# Reshaping a nanobody against a Uma2 family endonuclease

The surface this nanobody covers is mostly loop, with a few helical stretches and a little strand. It belongs to a Uma2 family endonuclease from Armatimonas sp., and it offers a mix of exposed backbone, polar side chains, charges and hydrophobic spots.

The target, possibly one domain of the full protein: MTRTLSGVKFETFLDLSLHNETGMRLAFDRGCLEIEMSPLPTHESPNRCIELMVDWIAEVRGFEVRSLGSTTFHREAPEQGAEPDSCFYIQSVSQLPVDLAEFDQQKHIPDLVVEVDITSPSIDKDSFYARIGVPEIWRYQKSSVTILVLEAGRYVSAGSRAISGMDAHILTRLLAQGQKQLRSHWREAVRVWARGEK

The starting nanobody: QVQLQESGGGLVQAGDSLRLSCTTSGSTLSDYSMGWFRQAPGEEREFGASISWRGYTNYADSVKGRFTISRDNAKNTVYLQMNSLKAEDTAVYYCAATKAYGDPLAKFYDYWGQGTQVTVSS

Predicted structure:
């Protein structure tokens, strides 16, 4: 469920973001605050399944990855912000500070953000992510995932640049298997795919 | 389409250094992750090093600490600095390009150069 408030101060958005322990997702654009309530569970969280798959792929292929979850990213002039469902550092993981107390949301831009959309949002988070230079978005909607890649300031549907060989059809299929199979069987299917086996 | 041309190969002595270059044309280097692969006679093509389109590097264990990959997007050129060369480094070295992460698996690279021979004599 989505609620939108007008005339909200940016500082109020930042305060709500910092103290948000409820699973609400927040976005802000020039006085407009959007609050998306967590849906009732109808299946295992797509975001959790995506995080597991990314970890398993990284393990099999031998690259590092870090997820910083629903970290809030924000900018001024104009005042905008968003909390993705997840953010991943893959290619850029070595640039993260060892001590996350030194994390800087203006400097440390994720390689990939995940958005699980339940309703039609009124705030264009894609324009904000493009502004801060997020190279890739995975958007889960209606049981499928779209992969969006930043090209010349705009997002276009494409194969993943973050995970070699991944595309929207493969990602959607693997994610659907996670909803229907024993965890160990699903994990092996993801690992088989990651090794370059059919 | 991007075209890749390697240069800088040759015959050197064990312990020497050599710098390979790979120049791109037909497209902007900044759009690509780049890799160096090598192939000795009768062997499969082996990953050496990669540098992502965002500038992050990866190395095979066999070359870590001896080889350094770098890129100069303004010159559309990727470099492989090879130090402390060993006889085992003798191979044809290939430059490769992909728009994705510079994965160590050759199958994920779409464009390939012709290769440059490196021979390390003892």
């Amino acid at each position: 469920m989505t609620r939108t408030l007008s005339g909200v101060k940016f500082e109020t958005f930042l305060d709500l973001s910092l103290h948000n322990e409820t699973g609400m997702r927040l976005a802000f654009d020039r006085g407009c605050l959007e609050i998306e309530m967590s849906p009732l569970p109808t299946h295992e969280s797509p975001n959790r399944c995506i995080e597991l798959m990314v970890d398993w792929i990284a393990e099999v292929r031998g690259f590092e990855v870090r997820s910083l979850g629903s970290t809030t990213f924000h900018r001024e002039a104009p005042e905008q912000g968003a909390e993705p469902d997840s953010c991943f550092y893959i290619q850029s993981v070595s640039q993260l500070p060892v001590d996350l107390a030194e994390f800087d949301q203006q400097k440390h831009i994720p390689d990939l953000v995940v958005e699980v959309d339940i309703t039609s949002p009124s705030i264009d988070k894609d324009s904000f992510y493009a502004r801060i230079g997020v190279p890739e978005i995975w958007r889960y909607q209606k049981s499928s995932v779209t992969i969006l890649v930043l090209e010349a300031g705009r997002y276009v549907s494409a194969g993943s640049r973050a995970i070699s060989g991944m595309d929207a059809h493969i990602l959607t299929r693997l994610l659907a298997q996670g909803q229907k199979q024993l965890r160990s069987h699903w994990r092996e299917a993801v690992r088989v795919w990651a090794r370059g086996e059919k | 389409q991007v075209q890749l041309q390697e240069s800088g190969g040759g015959l050197v002595q064990a312990g020497d250094s050599l710098r390979l270059s790979c120049t791109t044309s037909g497209s902007t280097l900044s759009d690509y992750s780049m890799g160096w692969f090598r192939q000795a006679p009768g062997e499969e093509r082996e990953f050496g090093a990669s540098i992502s389109w965002r500038g992050y590097t990866n190395y095979a264990d066999s070359v870590k600490g001896r080889f350094t990959i770098s890129r100069d997007n303004a010159k559309n050129t990727v470099y492989l600095q090879m130090n402390s060369l060993k006889a085992e480094d003798t191979a044809v070295y290939y430059c490769a390009a992909t728009k994705a992460y510079g994965d160590p698996l050759a199958k994920f690279y779409d464009y390939w150069g012709q290769g440059t021979q490196v021979t390390v004599s003892s």

Residues are numbered sequentially along each chain, without an antibody numbering scheme. The structures here are computed models, so every effect on binding is a prediction rather than a measurement.

At the start, the binder's CDR2 places W53 against target P135 and R161, R54 in a salt bridge with target D111, and Y56 across target Q91, S92 and Q95. In CDR3, Y101 meets target F63 and Q91, while D103 pairs with target R61. Each round modifies the working design, the best one so far.

## Round 1: D31Y/Y56T

With D31Y in CDR1 and Y56T in CDR2, the nanobody is predicted to bind far worse. Binder D31 had a backbone hydrogen bond to target R161, and Y56 covered target Q91, S92 and Q95. The variant cannot be placed reliably on the target, so neither replacement can be singled out. The starting sequence remains the working design.

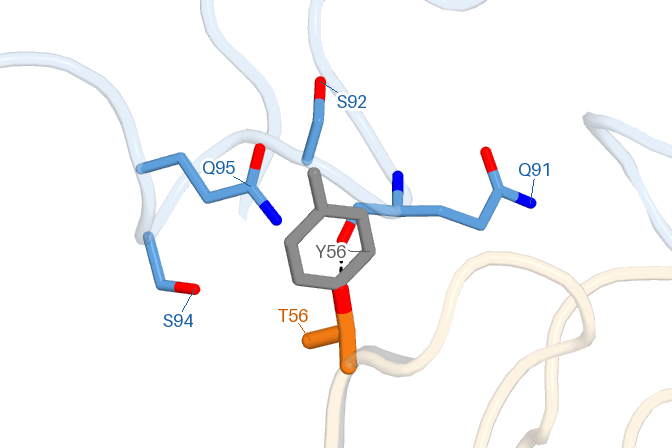
Y56T beside target Q91, S92, S94 and Q95, with the old side chain in gray, the new one in orange and target residues in blue. In every panel, a dashed line is a polar contact in that particular model; the discussion ignores those that don't recur across predictions.

## Round 2: F108T

F108T, in CDR3, leaves predicted binding about the same. The phenylalanine rests against target R61, S164 and G165, whereas threonine reaches only S164. Binder Y101 also loses its backbone hydrogen bond to target S164. These contacts apparently contribute little, and F108 stays.

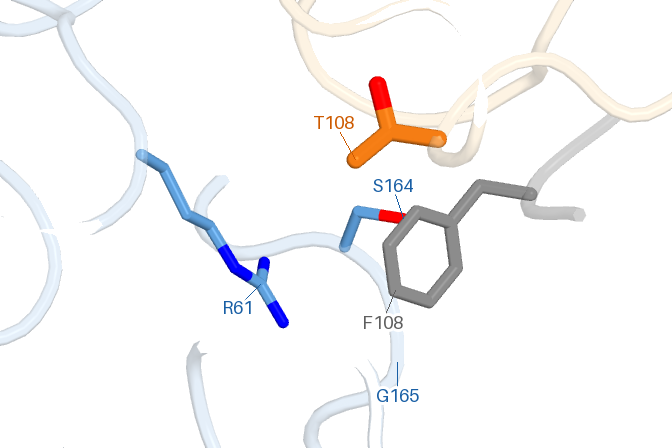
F108T with target R61, S164 and G165.

## Round 3: Y56S

Y56S is predicted to stabilize the complex. Where tyrosine lay across target Q91, S92 and Q95, serine hydrogen-bonds to the backbone of target I90, Q91, V93 and S94. It also forms a backbone-to-backbone bond with Q91 and a hydrogen bond to S94 itself.

The neighbors join in: binder S52 bonds to the backbone of target Q91, and W53 and R54 now touch that residue. A small hydroxyl side chain probably lets CDR2 settle closer to the target's main chain than a ring allows. S56 enters the working design.

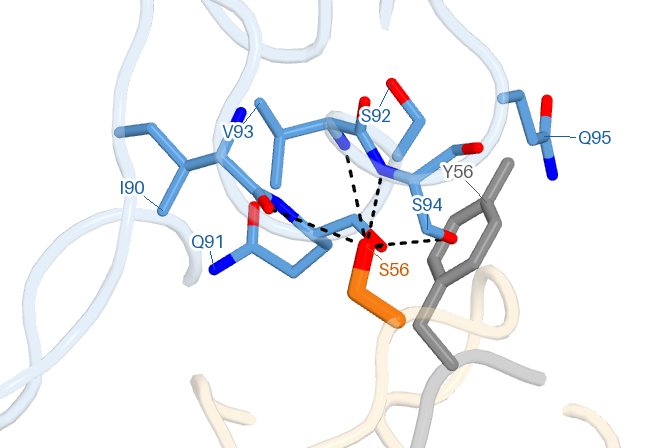
Y56S with target residues I90 through Q95.

## Round 4: P104R/K107R

The CDR3 pair P104R/K107R is computed to be favorable. Binder P104 only grazed target R61, and its replacement lies against target G62. Binder K107 hardly reached target G196, while R107 hydrogen-bonds to the backbone of target R195.

Arginine's long reach and hydrogen-bond donors suit exposed backbone. That may outweigh two apparent costs: R107 sits near the like charge of target R61, and binder N58 loses its bond to the backbone of target G62. This round cannot divide the credit, and both replacements are carried forward.

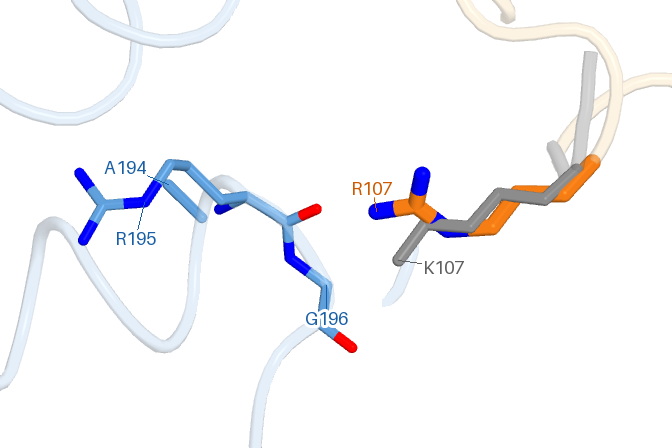
K107R with target A194, R195 and G196.

## Round 5: S56R/Y101W

Combining S56R with Y101W is predicted to destabilize the complex severely. Binder S56 was bonded into the target's I90–S94 stretch, and Y101 sat against target F63, I90 and Q91. Both replacements add bulk at close contacts, so crowding is plausible, but the model finds no dependable arrangement to inspect. Neither is kept.

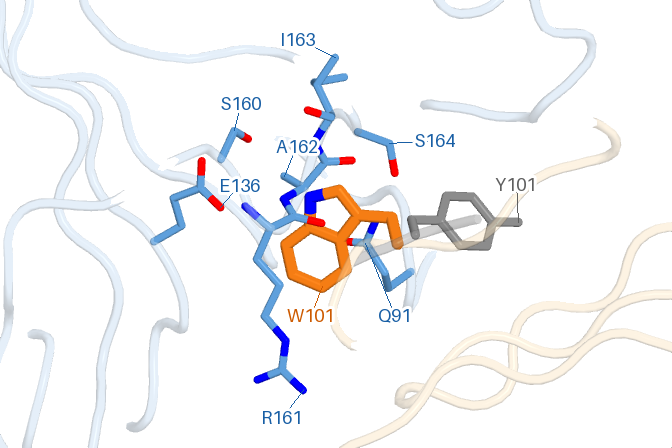
Y101W, laid onto the earlier design's pose, with target Q91, E136 and S160 through S164.

## Round 6: S56L

The S56L variant is predicted to bind much worse, and its position on the target becomes uncertain. Leucine is larger than serine and has no hydroxyl to offer the backbone of target I90, Q91, V93 and S94. A hydrophobic side chain likely leaves those polar groups without a partner. Serine stays.

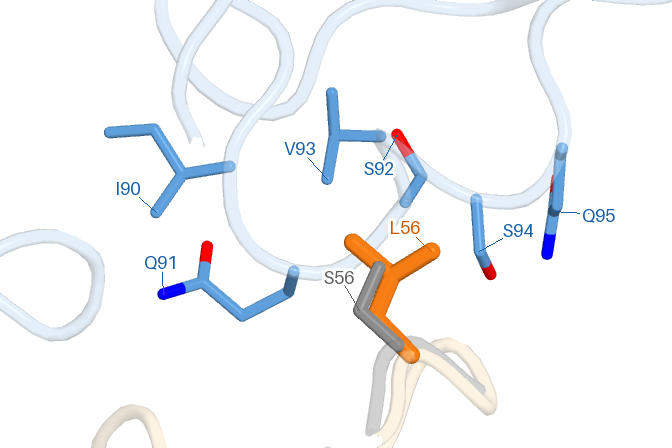
S56L, laid onto the earlier design's pose, with target I90 through Q95.

## Round 7: S56Y/R107K

S56Y/R107K restores two starting residues and is computed to be strongly unfavorable. Tyrosine returns to target Q91, S92 and Q95, giving up serine's hydrogen bonds. Binder W53 and R54 lose touch with target Q91, and S52 trades its bond to that residue's backbone for one to its side chain.

Lysine escapes the close approach to target R61 but loses the bond to the R195 backbone and only brushes G196. Either reversal could contribute, and the working design keeps S56 and R107.

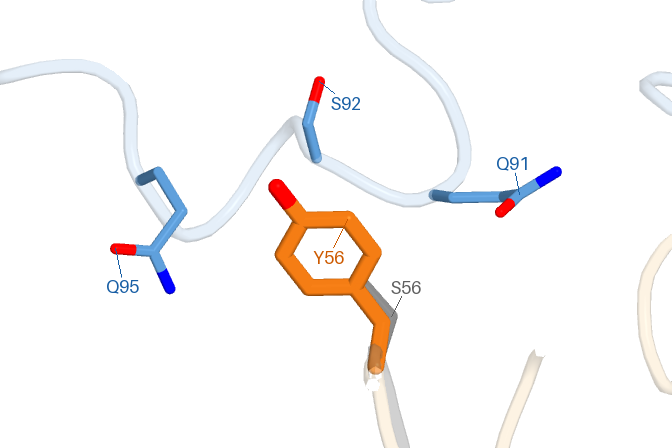
S56Y with target Q91, S92 and Q95, the old binder laid onto the new pose.

## Round 8: S56D

S56D is predicted to make binding far worse. Aspartate still touches target Q91, keeps the backbone-to-backbone bond with it, and hydrogen-bonds to target S94. What disappears is serine's side-chain bonding to the backbone of target I90, Q91, V93 and S94.

A hydroxyl can donate a hydrogen bond to a backbone carbonyl, and a charged carboxylate cannot. Being fairly small and polar therefore seems insufficient here, and the replacement is dropped.

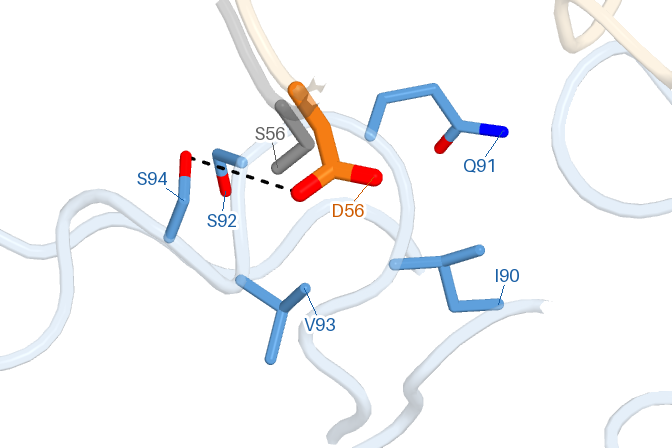
S56D with target I90 through S94.

## Round 9: G102Y

In CDR3, G102Y is computed to be highly unfavorable. Glycine made only a glancing contact with target S164. Tyrosine reaches target F63, I90 and Q91 and hydrogen-bonds to the I90 backbone.

However, binder Y101 loses its backbone-to-backbone bond with target R161, and A100 leaves target S164. The new ring seeks the same patch that Y101 uses and probably distorts the loop, so added contacts do not make a better design. G102 is retained.

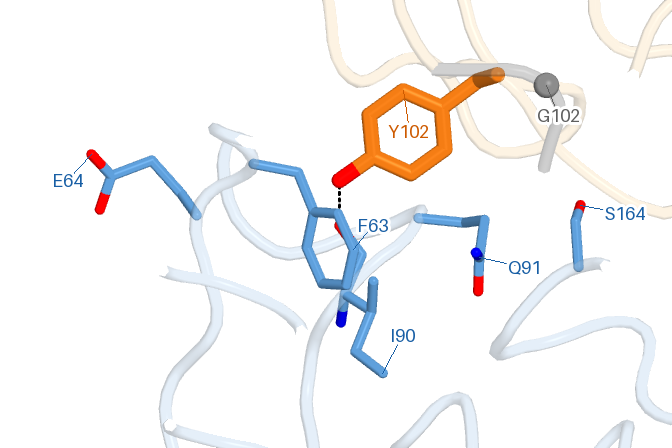
G102Y with target F63, E64, I90, Q91 and S164.

## Round 10: D103T

D103T is predicted to bind far worse, with no trustworthy placement on the target. In the working design, binder D103 lies against target F63, and in the starting model it formed a salt bridge with target R61. Losing a negative charge near that arginine and the binder's own R104 and R107 could be costly, though the current contacts do not establish this. Aspartate stays.

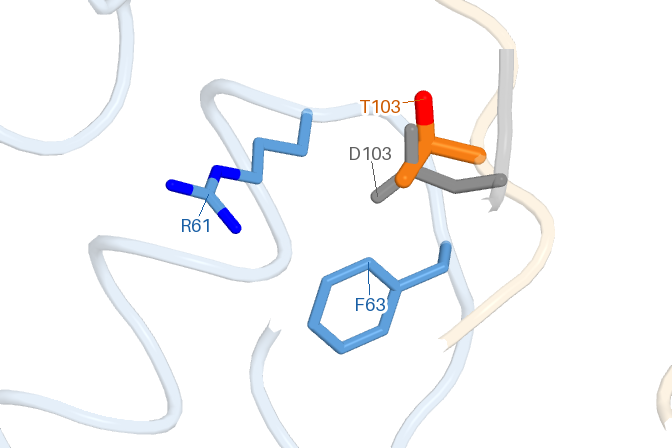
D103T with target R61 and F63.

## Round 11: F108Y

F108Y is computed to be roughly neutral. Tyrosine keeps the ring's contacts with target R61 and S164, adds G165, and hydrogen-bonds to R61. Binder R107 also gains contact with target G196. Since threonine made no clear difference either, position 108 looks tolerant, and the working design keeps phenylalanine.

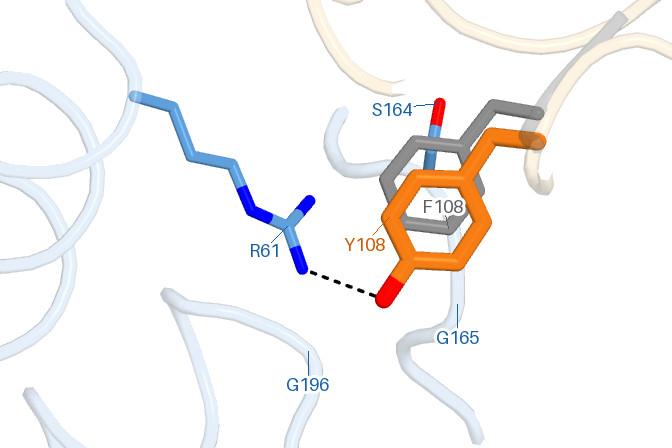
F108Y with target R61, S164, G165 and G196.

## Round 12: S56Y

On its own, S56Y is predicted to destabilize the complex. The ring again exchanges serine's hydrogen bonds for contact with target Q91, S92 and Q95. Binder S52 loses its bond to the target Q91 backbone, and R54 no longer touches target Q91 or S92.

The penalty is milder than in round 7, which differed only by including R107K. That suggests R107 helps, at least alongside Y56. The working design is unchanged.

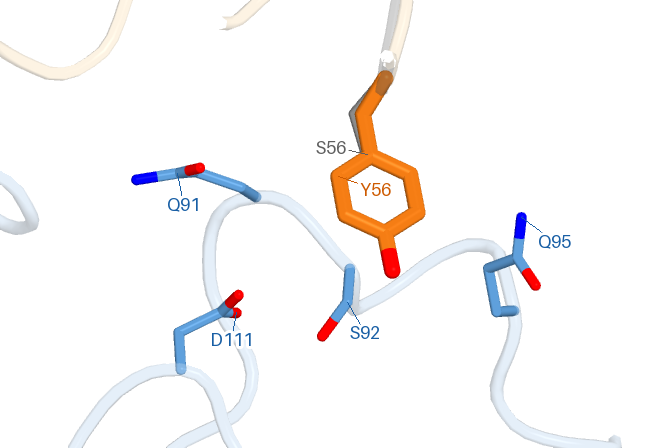
S56Y with target Q91, S92, Q95 and D111, the old binder laid onto the new pose.

## Round 13: S52D/W53Y

Together, S52D and W53Y in CDR2 are computed to be very unfavorable. Binder S52 hydrogen-bonded to the target Q91 backbone, and W53 spanned target Q91, P135 and R161. Aspartate removes a donor and tyrosine offers a smaller ring, so either might be responsible. The modeled complex is too uncertain to tell, and both are discarded.

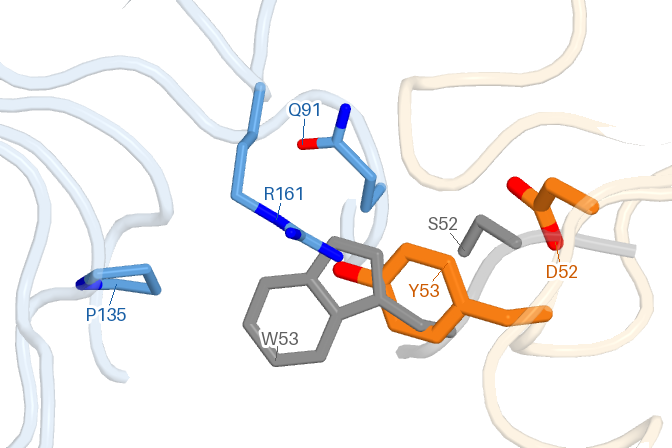
S52D/W53Y with target Q91, P135 and R161.

## Round 14: Y101L

With Y101L, the nanobody is predicted to bind better. Leucine preserves tyrosine's contacts with target F63, I90 and Q91 and its backbone-to-backbone bond with target R161, though the backbone bond to target S164 goes.

Elsewhere, binder S56 gains a bond to the backbone of target S92 and N58 recovers its bond to that of G62, while R54 loses one to that of I109. A compact hydrophobic side chain may fit the F63/I90 patch while letting CDR2 seat more closely. L101 joins the working design.

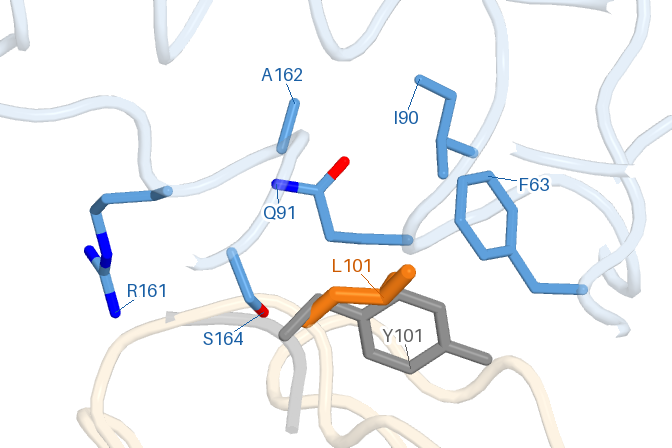
Y101L with target F63, I90, Q91, R161, A162 and S164.

## Round 15: S56Y

In the L101 background, S56Y is predicted to bind far worse. Tyrosine lies over target Q91, S92 and Q95 in place of serine's bonds along I90–S94. Binder G55 loses its backbone bond to target S94, R54 leaves target S92, and S52 shifts from the backbone of target Q91 to its side chain.

Binder L101 gains a backbone bond to target S164, which evidently does not compensate. The larger penalty than in round 12 may reflect a fuller network around serine, and S56 stays.

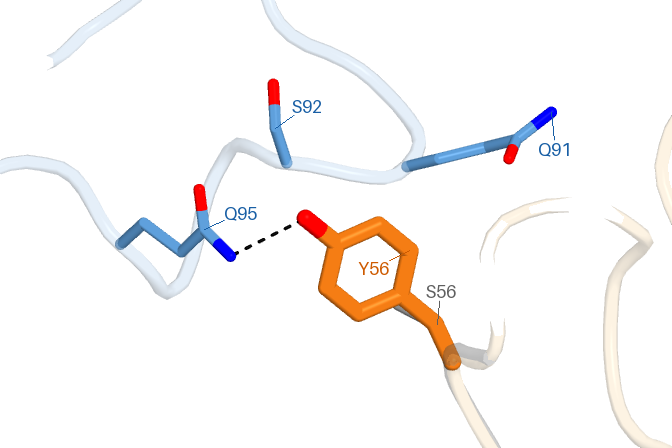
S56Y with target Q91, S92 and Q95, the old binder laid onto the new pose.

## The resulting design

The best design overall comes from round 14 and carries Y56S/Y101L/P104R/K107R. It is predicted to bind far better than the start, with a confidently modeled interface.

Its sequence: QVQLQESGGGLVQAGDSLRLSCTTSGSTLSDYSMGWFRQAPGEEREFGASISWRGSTNYADSVKGRFTISRDNAKNTVYLQMNSLKAEDTAVYYCAATKALGDRLARFYDYWGQGTQVTVSS

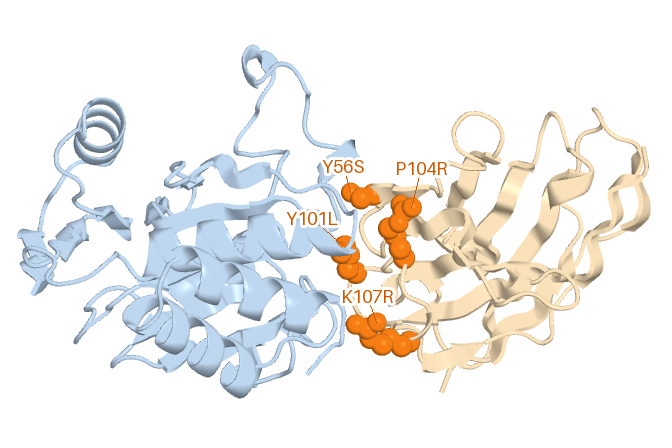
The final complex, with the target in pale blue, the binder in pale orange and side chains that differ from the start as orange spheres.

## What this target wants

The predictions most clearly favor a small hydrogen-bond donor at binder position 56, facing the target's I90–S94 backbone. Serine fills that role, while tyrosine, leucine and aspartate each do worse. Around it, the favored design keeps S52 bonded to target Q91, W53 against target P135 and R161, and R54 paired with target D111, although their individual contributions are untested.

In CDR3, the models favor leucine at 101 against target F63 and I90, with its backbone bonded to target R161. They also favor glycine at 102, aspartate at 103 near target R61, and the arginine pair at 104 and 107, reaching target G62 and the R195 backbone. Position 108 accepts phenylalanine, tyrosine or threonine about equally.

The changes to avoid, by these predictions, are bulk or negative charge at 56, a large ring at 102, and trading away the aspartate at 103. On this surface, side chains that preserve close backbone hydrogen bonding tend to fare better than those that merely cover more of the target.